Antibody design against a MarR family regulator

The target is a MarR family winged helix-turn-helix transcriptional regulator from actinomycetes, and the sequence may be one domain of it. Proteins of this family typically bind DNA and control gene expression.

Target sequence: MTEYRALTLLSQESSKELRIAVLAQRVGLTSTSTTRLVSRLESKGHARRDVCQDDGRGVYAVIDEPGETLLREIREPFEARVQDLLSNPVKHFPHLDADLVASALTEVSALITP

The binder is an antibody Fv. H: marks its heavy chain and L: its light chain; residues without a prefix belong to the target. Numbering runs sequentially along each chain.

Starting design: VH: QVQLLESGAELARPGASVKLSCKASGYTFTSSSIQWVRQRPGQGLEWIGAIYPGSGNTRYSQKFKGKATLTADTSSSTASMQLSSLASEDSAVYYCARSDGVIAYWGQGTSVTVSS VL: DIQMTQSPSSLSASLGGKVTITCKANQDIYDLLAWYQHKPGKGPRLLIYYADELESGISSRFSGSGSGRDYSFSISNLEPEDAATYYCLQDFWYPLTFGGGTKLEIK

Folding the sequences together gives this model.
């Protein structure tokens, strides 16, 4: 329900945008709460509001370059740590099956790096 | 404490330009937008546009495109509005305001008087 | 553009009374509506945001309600300091637009 999760979802889209209603479903918020969230992101420069010509009522959230930069600055150290753990799972988890640990870490990485 | 200190009153002739400034303090300048609003004598409040220092984005009311130019200087935490080709109808009080998703903090206003 | 129709344009009320001001949008603005008090010589003052949230430091005599297109703002137990012009503002989509304002006089 954080600004980070909203930016991640937007960054994952090929268009770099989502309708507010779609974003709301994916972050688990009401449309009103999501609209407030996007307004805060825009004030910070991480995202902006836009209107799609196909839907005169719809407002989209669009991630901006400062938002992409923020995501990279947070993700890079975390992904490096996960890759270190995956490169030697027996060292870090000596009592578990190495294949099982590698699979679990891959699942955790997918949840965090969307 | 959030403060927005606007530049002083301006007297200008028709056809001139003026640059109004809005110095922000008490918050991270790039984490908020600066909104510009005017009030002509005897009229209501009218939104001019916004600048988003964190992204560099600007938005303008259609009425003020070509009239107003918004800039921001992050090193001095100062937003500026240049009004060009001044006419008597540009005489007004001009406000800057800070928004972090809510427009809550306002400057004191800058009076601009355009006289022939 | 989103049009905000604010009513009434002026009103007069007695100390200790209650007034209600309305704003109607020509489309849904998803509660992104604020109410401001404006006195001559000062910048506007935020009273209510998100249609019904009281700003920090603002008296609970001020309240807001509404959703969709229809919004209301009320002042109870009127005091002399409440004499001002009041504006709604939609912050849903550009251009941001104010209501026409309501001038409140206290008798």
């Amino acid at each position: 329900m954080t600004e980070y999760r909203a930016l991640t979802l937007l960054s994952q889209e090929s268009s770099k945008e989502l309708r507010i209603a779609v974003l709301a479903q994916r972050v688990g918020l009401t449309s009103t709460s999501t609209t407030r969230l996007v307004s805060r992101l825009e004030s910070k420069g991480h995202a902006r509001r836009d209107v799609c010509q196909d839907d005169g009522r719809g407002v989209y959230a669009v991630i901006d370059e400062p938002g992409e930069t923020l995501l990279r600055e947070i993700r890079e150290p975390f992904e490096a740590r996960v890759q270190d753990l995956l490169s030697n799972p027996v060292k870090h988890f000596p009592h578990l099956d190495a294949d099982l640990v590698a699979s679990a870490l891959t699942e955790v990485s997918a949840l965090i790096t969307p | 404490q959030v403060q927005l200190l606007e530049s002083g009153a301006e007297l200008a002739r028709p056809g001139a330009s003026v640059k109004l400034s809005c110095k922000a303090s008490g918050y991270t300048f790039t984490s908020s937008s600066i909104q510009w609003v005017r009030q002509r004598p005897g009229q209501g409040l009218e939104w001019i546009g916004a600048i988003y220092p964190g992204s560099g984005n600007t938005r303008y009311s259609q009425k003020f495109k070509g009239k107003a130019t918004l800039t921001a200087d992050t090193s001095s935490s100062t937003a500026s509005m240049q009004l060009s080709s001044l006419a008597s109808e540009d005489s007004a009080v001009y406000y800057c305001a800070r928004s972090d998703g809510v427009i809550a903090y306002w400057g004191q206003g800058t009076s601009v008087t355009v006289s022939s | 553009d989103i049009q905000m129709t604010q009513s009434p344009s002026s009103l007069s009320a007695s100390l200790g009374g209650k007034v209600t001001i309305t704003c109607k949008a020509n489309q849904d603005i998803y509660d992104l509506l604020a109410w401001y008090q404006h006195k001559p010589g000062k910048g506007p003052r935020l009273l209510i945001y998100y249609a019904d949230e009281l700003e920090s430091g603002i008296s609970s005599r001020f309240s807001g309600s509404g959703s969709g297109r229809d919004y209301s703002f009320s002042i109870s137990n009127l005091e002399p300091e409440d004499a001002a012009t009041y504006y709604c503002l939609q912050d849903f989509w550009y251009p941001l637009t104010f209501g026409g304002g309501t001038k409140l006089e206290i008798k």

Structures and outcomes alike are computed here; nothing has been measured. Each design is compared with the incumbent, the best design so far.

The site combines helix, loop and strand. Its helical part offers Thr32, Thr35, Arg36, Ser39, Glu42 and Ser43. A loop carries Gly45, and strands supply Arg48, Arg49, Asp50, Val51 and Val59. It is therefore rich in arginine, with small polar residues, one prominent acid and a little greasy surface. In the starting model, the heavy chain gathers around Ser43 while the light chain covers Thr35, Arg36 and the strands. What does each position need?

1. In the first heavy-chain loop, H:Thr30 grazes Ser43 and Lys44. In the second, H:Arg59 bonds to the backbone of Arg49 but sits close to the like-charged Arg48. What do H:Thr30 to Gln and H:Arg59 to Asn do together? Prediction: the design ranks worse, so the incumbent stays. Neither new side chain has a reliable modelled position. Asparagine removes the charge clash but is also shorter, so a likely reason is lost reach toward Arg49. The pair does not separate the two effects.

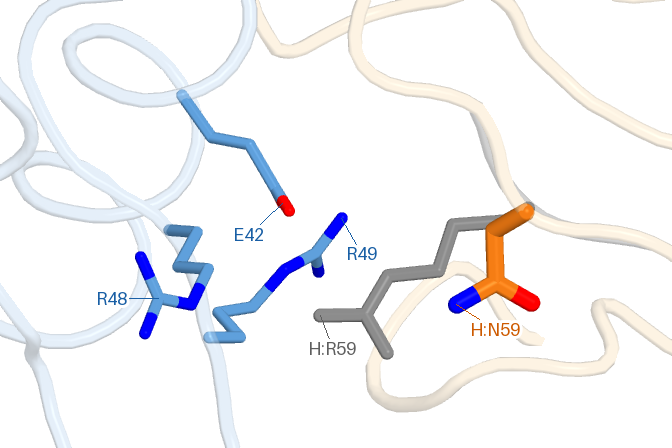
Close-up of H:Arg59 to Asn laid onto the earlier design's pose, old side chain gray, new one orange, and target residues Glu42, Arg48 and Arg49 blue. Each close-up shows one of several predicted models, with close polar atoms joined by dashes; a bond that most other predictions lack is treated as absent in the text.

2. H:Ser32, in the first heavy-chain loop, meets Ser43 backbone to backbone. Can the loop take H:Ser32 to Pro? Prediction: worse, and the change is dropped. The proline has no dependable placement in the model. Proline restricts the backbone, which is the very part of this residue that makes the contact, so a disturbed loop is a reasonable inference.

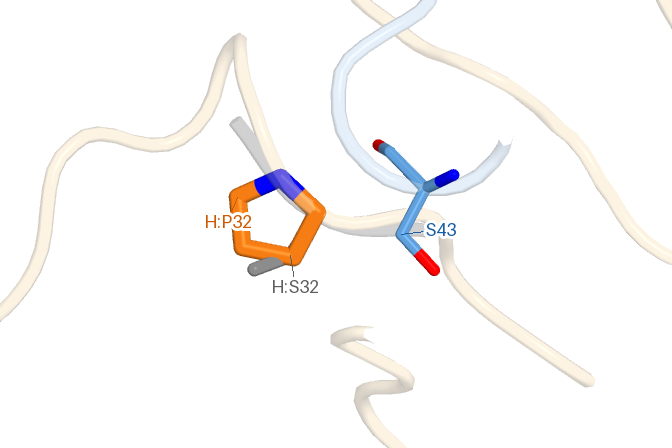
Close-up of H:Ser32 to Pro laid onto the earlier design's pose, with target residue Ser43.

3. H:Ser31 only brushes Ser43 and Lys44, while H:Tyr52, in the second loop, lies against Glu42 and Ser43. What follows from H:Ser31 to Asp with H:Tyr52 to Val? Prediction: this design also ranks worse, leaving the incumbent in place. The model cannot settle either replacement. Valine is much smaller than tyrosine and has no ring, which may leave Glu42 and Ser43 less well covered. The aspartate's share is unknown.

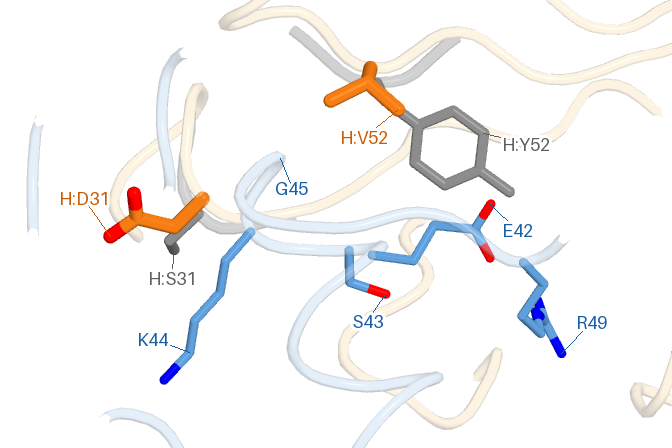
Close-up of H:Tyr52 to Val and H:Ser31 to Asp laid onto the earlier design's pose, with target residues Glu42, Ser43, Lys44, Gly45 and Arg49.

4. In the second light-chain loop, the ring of L:Tyr50 rests on Arg36. Would L:Tyr50 to Arg serve as well? Prediction: no, it ranks worse and is not kept. The new arginine has no well-defined pose. The change gives up an aromatic ring and brings a positive charge toward another one, and that probably counts against it.

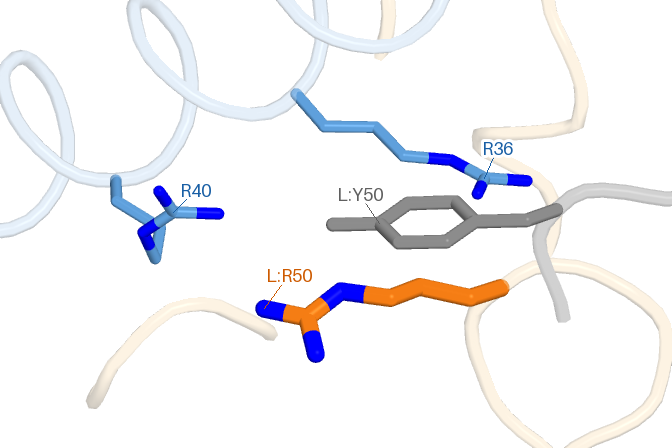
Close-up of L:Tyr50 to Arg, with target residues Arg36 and Arg40.

5. L:Asp91, in the third light-chain loop, holds Arg49 through both a backbone hydrogen bond and a salt bridge. What if L:Asp91 to Gln is joined by H:Ser32 to Ala? Prediction: better, and this design becomes the incumbent. H:Ala32 keeps the backbone pairing with Ser43, and L:Gln91 keeps its backbone bond to Arg49 but loses the salt bridge. Elsewhere, H:Arg59 gains a salt bridge with Glu42. That new charge pairing may compensate for the lost one, though the two changes cannot be credited separately.

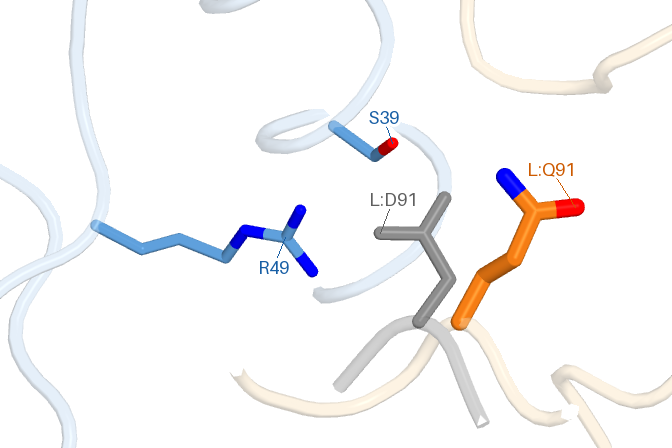
Close-up of L:Asp91 to Gln, with target residues Ser39 and Arg49.

6. H:Ser33 sits at the edge of Ser43, and L:Tyr50 still covers Arg36. How does the new incumbent take H:Ser33 to Leu plus L:Tyr50 to Ser? Prediction: far worse, so neither change is carried forward. Both new side chains are poorly defined. Serine cannot replace the broad ring over Arg36, which is one plausible cause; the leucine's part stays open.

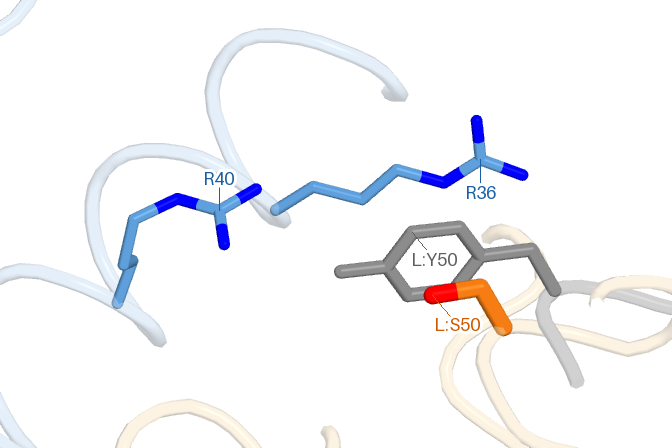
Close-up of L:Tyr50 to Ser, with target residues Arg36 and Arg40.

7. H:Asn57, in the second heavy-chain loop, hydrogen-bonds to Asp64. L:Trp93, in the third light-chain loop, spreads over Arg49, Asp50, Val51 and Val59. What becomes of H:Asn57 to Asp with L:Trp93 to Leu? Prediction: far worse, and the incumbent holds. Neither replacement is placed with confidence. The aspartate would set like charges near each other and the leucine would surrender a large aromatic surface, so either could be responsible.

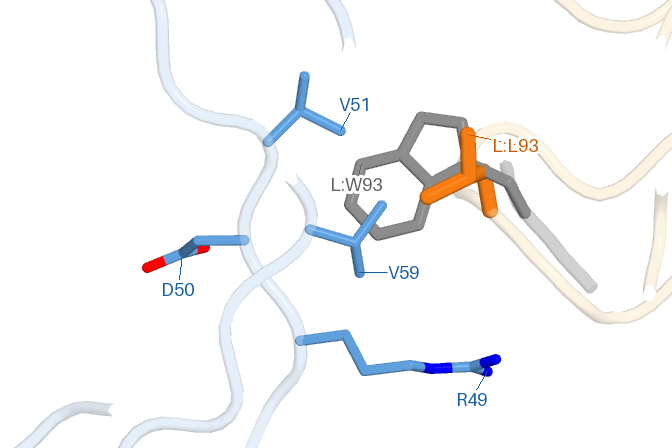
Close-up of L:Trp93 to Leu, with target residues Arg49, Asp50, Val51 and Val59.

8. Now take L:Trp93 to Leu alone: is the tryptophan itself important? Prediction: it appears so, since this single change ranks far worse and is set aside. Leucine is greasy too, but smaller and without a ring, so the inference is that this strand surface needs tryptophan's breadth. The loss of the tryptophan is enough for a large drop, while the effect of H:Asn57 to Asp remains unsettled.

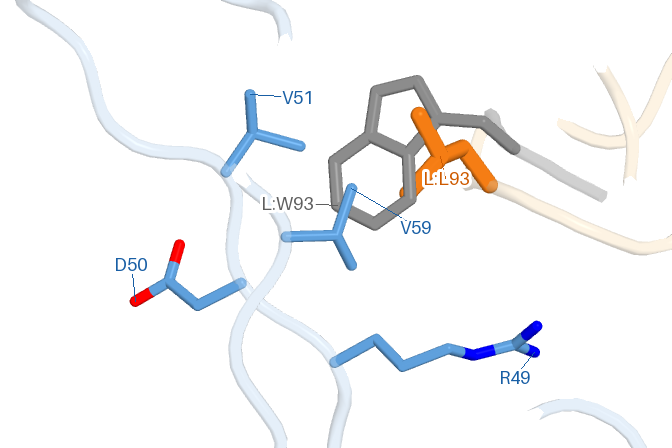
Close-up of L:Trp93 to Leu as the only change, with target residues Arg49, Asp50, Val51 and Val59.

9. L:Asp31, in the first light-chain loop, lies against Thr32, next to L:Tyr50 on Arg36. Could the amides of L:Asp31 to Asn and L:Tyr50 to Gln do their work? Prediction: the design ranks far worse, and the incumbent is unchanged. The model is unsure of both side chains. Glutamine is polar but has no ring to lay over Arg36, a likely part of the problem. What the asparagine contributes cannot be told.

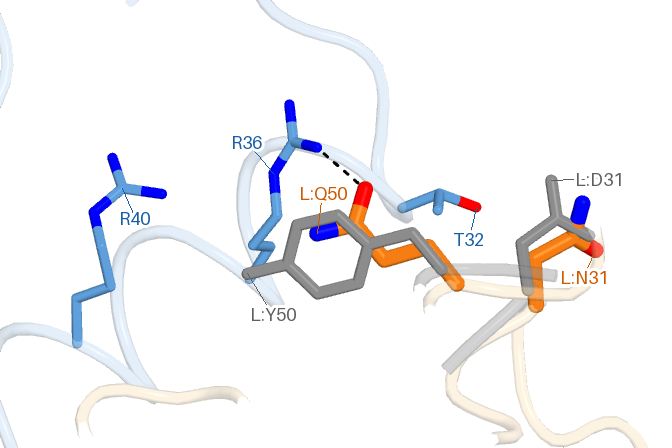
Close-up of L:Tyr50 to Gln and L:Asp31 to Asn, with target residues Thr32, Arg36 and Arg40.

10. L:Tyr30, in the same first loop, makes only slight contact with Thr32. Does L:Tyr30 to Asp matter at such an edge? Prediction: a great deal; it ranks far worse and is rejected. The aspartate has no clear pose. Swapping an aromatic ring for a small charged group is a drastic change, yet the faint contact seen beforehand does not explain so large a fall.

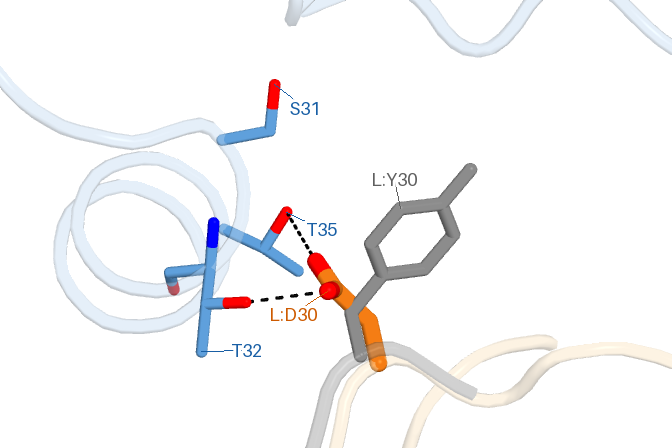
Close-up of L:Tyr30 to Asp, with target residues Ser31, Thr32 and Thr35.

11. H:Ser99, in the third heavy-chain loop, bonds to Ser43 through its backbone, while L:Leu32 nestles against Thr35 and Arg36. What do H:Ser99 to Gly and L:Leu32 to Ile bring? Prediction: far worse, with the incumbent retained. Both new residues lack a firm modelled position. Glycine makes a backbone more flexible, which may weaken a contact that depends on it. Isoleucine is close to leucine in size and character, so its role is harder to judge.

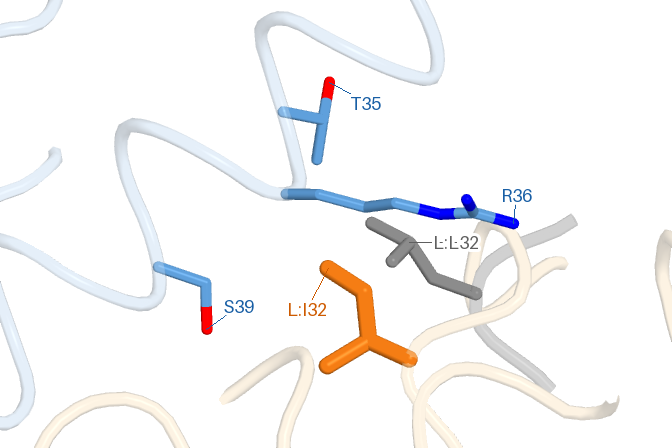
Close-up of L:Leu32 to Ile, with target residues Thr35, Arg36 and Ser39.

12. L:Tyr94, in the third light-chain loop, hydrogen-bonds to Glu42 and Arg49. What if L:Tyr94 to His is combined with H:Ser33 to Lys, beside Ser43? Prediction: this ranks far worse and goes no further. No trustworthy placement emerges for either side chain. Lysine is much bulkier than serine and may crowd the contact around Ser43, but the histidine could equally be at fault.

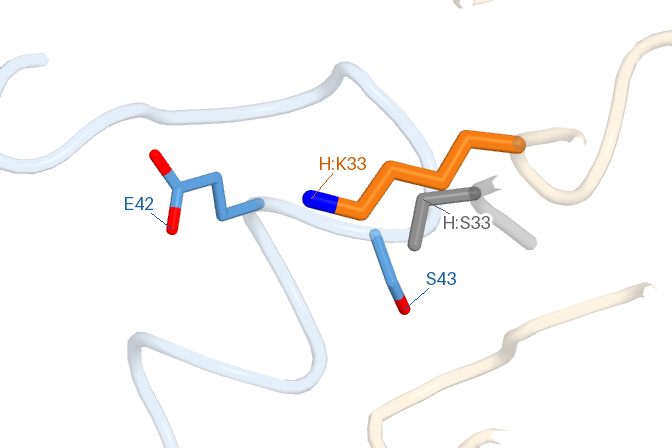
Close-up of H:Ser33 to Lys, with target residues Glu42 and Ser43.

13. H:Gly54, at the tip of the second heavy-chain loop, skims Lys44, Gly45 and Pro66. Is there room for H:Gly54 to Phe together with H:Ser33 to Arg? Prediction: apparently not, as the design ranks far worse and the incumbent remains. Neither large side chain is confidently positioned. Both replace something small at a close-fitting edge, so excess bulk is the simplest inference, without showing which change does more harm.

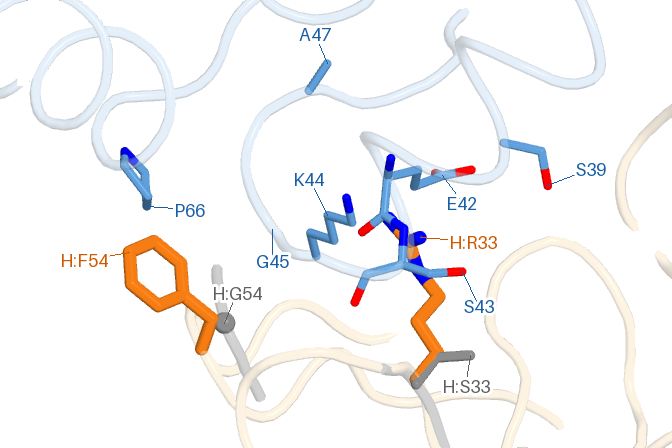
Close-up of H:Ser33 to Arg and H:Gly54 to Phe laid onto the earlier design's pose, with target residues Ser39, Glu42, Ser43, Lys44, Gly45, Ala47 and Pro66.

14. Next come H:Asn57 to Asp, facing Asp64, and L:Asp31 to Tyr, facing Thr32. Does a ring suit the light-chain position? Prediction: the pair ranks far worse, and both changes are discarded. The model commits to neither new pose. Like charges at Asp64 may contribute, as may the much larger tyrosine, and the pairing leaves the question about the ring unanswered.

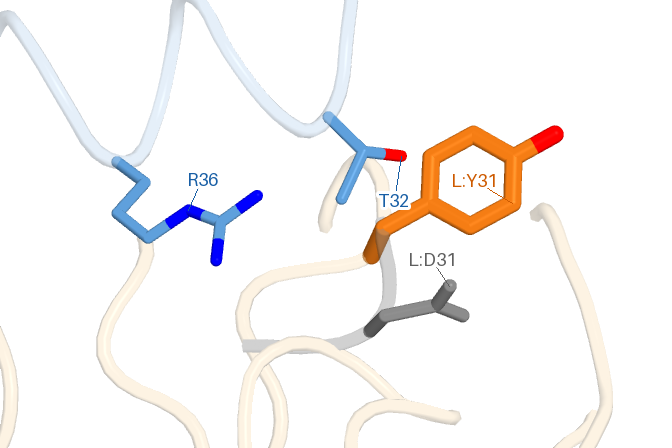
Close-up of L:Asp31 to Tyr, with target residues Thr32 and Arg36.

15. L:Phe92, in the third light-chain loop, rests on Thr35 and bonds to Arg49 through its backbone. What does one added hydroxyl do, in L:Phe92 to Tyr? Prediction: better, and the change joins the incumbent. The tyrosine keeps both contacts and also reaches Val59, while L:Leu32 loses its touch on Arg36. The likely benefit is a retained ring with slightly wider coverage. As the only change, it earns the credit here.

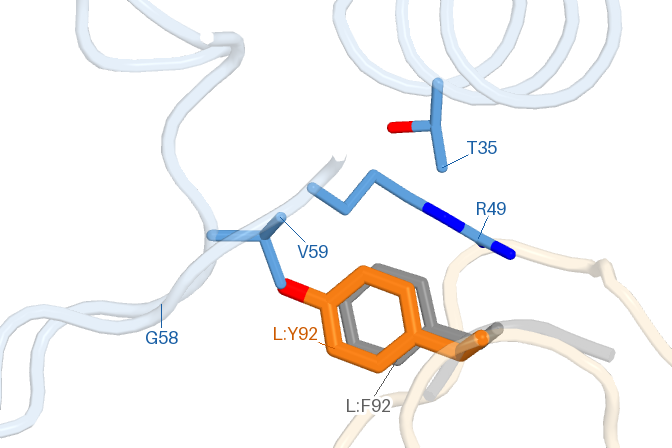
Close-up of L:Phe92 to Tyr, with target residues Thr35, Arg49, Gly58 and Val59.

16. H:Ser55, in the second heavy-chain loop, lies against Gly45, near H:Asn57 and its bond to Asp64. What do H:Ser55 to Gly and H:Asn57 to Asp do? Prediction: far worse, so the incumbent keeps its serine and asparagine. Both replacements are uncertain in the model. Once more, an acid facing Asp64 is a plausible liability, but the glycine also strips away a side chain, and the two are not separated.

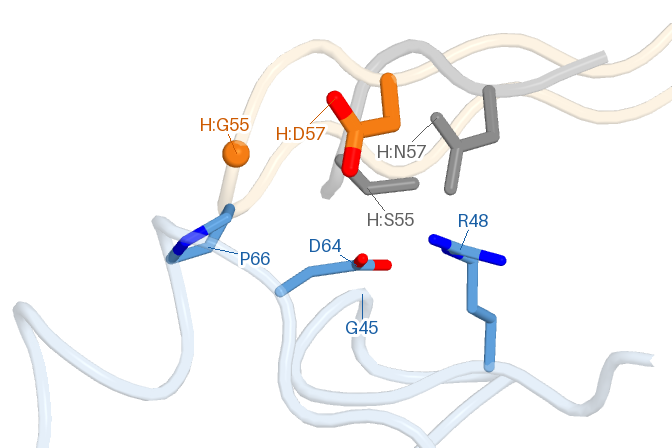
Close-up of H:Asn57 to Asp and H:Ser55 to Gly, with target residues Gly45, Arg48, Asp64 and Pro66.

17. Now H:Gly54 to Asn, near Lys44 and Pro66, is paired with H:Ser99 to Asp, beside Ser43. Can polar side chains work at both places? Prediction: yes, the design ranks better and becomes the incumbent. H:Asn54 bonds to the backbone of Lys44 and rests on Pro66; H:Asp99 bonds to Ser43 through its side chain. H:Ser33 takes over the backbone pairing that H:Ala32 gives up, and its side chain adds another bond to Ser43. H:Tyr52 shifts from Glu42 toward Gly45, and H:Ser55 leaves Gly45. The added polar contacts probably help, with credit shared by the pair.

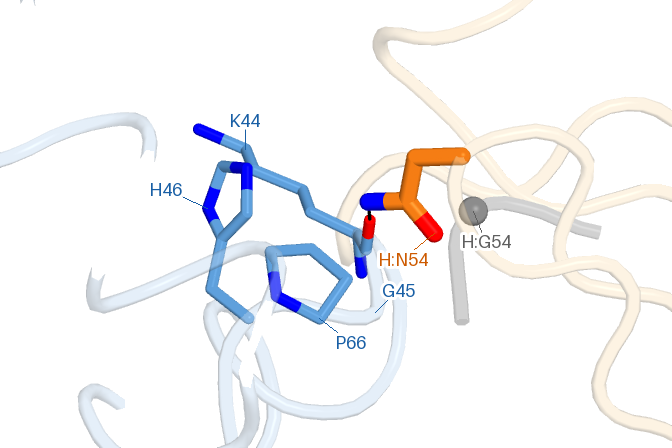
Close-up of H:Gly54 to Asn, with target residues Lys44, Gly45, His46 and Pro66.

18. H:Tyr52 now covers Ser43 and Gly45, and H:Arg59 pairs with Glu42. What happens with H:Tyr52 to Gln and H:Arg59 to Lys? Prediction: far worse, and the incumbent stands. H:Gln52 actually gains bonds to the backbone of Ser43 and Lys44. However, H:Lys59 loses the Glu42 salt bridge, and both H:Ser33 and H:Asp99 lose side-chain bonds to Ser43. Those losses may outweigh the gains, but the contacts alone do not settle it.

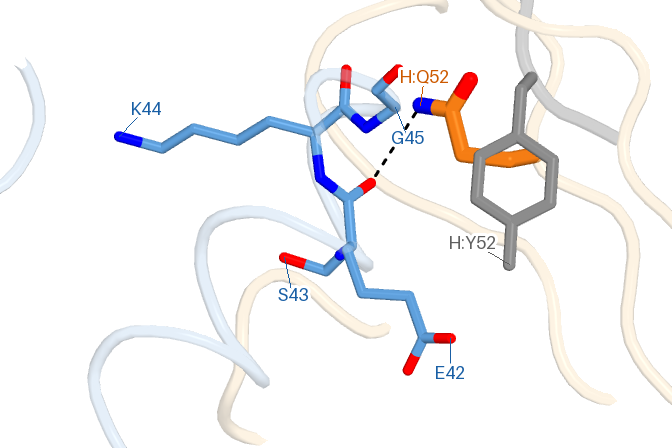
Close-up of H:Tyr52 to Gln, with target residues Glu42, Ser43, Lys44 and Gly45.

The overall best is therefore the design from the seventeenth trial, carrying H:Ser32 to Ala, H:Gly54 to Asn, H:Ser99 to Asp, L:Asp91 to Gln and L:Phe92 to Tyr. It ranks far better than the start, and its predicted interface is moderately confident.

Final design: VH: QVQLLESGAELARPGASVKLSCKASGYTFTSASIQWVRQRPGQGLEWIGAIYPNSGNTRYSQKFKGKATLTADTSSSTASMQLSSLASEDSAVYYCARDDGVIAYWGQGTSVTVSS VL: DIQMTQSPSSLSASLGGKVTITCKANQDIYDLLAWYQHKPGKGPRLLIYYADELESGISSRFSGSGSGRDYSFSISNLEPEDAATYYCLQQYWYPLTFGGGTKLEIK

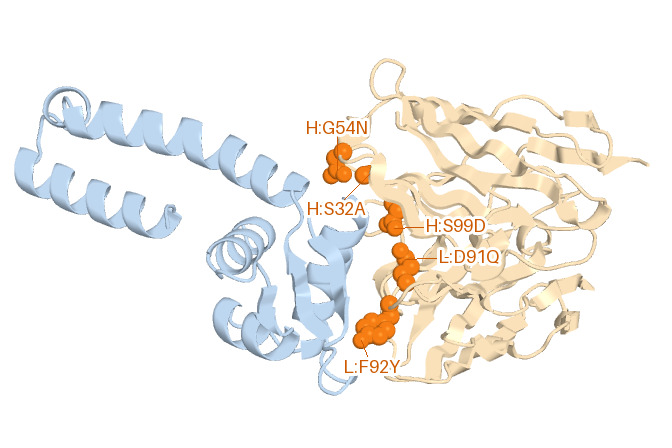
The whole final complex, target pale blue and binder pale orange, with side chains that differ from the start shown as orange spheres.

What does this target want from a binder? On the light chain, the predictions favor aromatic residues. L:Trp93 over the strands has the clearest support, because leucine alone ranks far worse. L:Tyr92 beats phenylalanine, also alone. L:Tyr50 suits Arg36: arginine alone ranks worse, and serine and glutamine fail in company. L:Tyr30 should not become aspartate, though the contacts do not say why. Keeping L:Asp31, L:Leu32 and L:Tyr94 is also favored, on weaker evidence from paired changes.

On the heavy chain, the predictions favor small or polar groups around Ser43. Position 32 accepts alanine, in a pair, but not proline. Serine looks best at 33, where leucine, lysine and arginine each appear in far worse pairs. Asparagine at 54 and aspartate at 99 succeed together, whereas phenylalanine at 54 and glycine at 99 belong to failing pairs. H:Tyr52 and H:Arg59 are best left alone, the arginine for its pairing with Glu42. Every design with aspartate at 57, facing Asp64, ranks far worse, though always with a partner change. In short, the predictions favor broad rings over the arginines and strands, compact polar groups at Ser43, and charges opposite their complements; they disfavor bulk at tight edges and like charges face to face.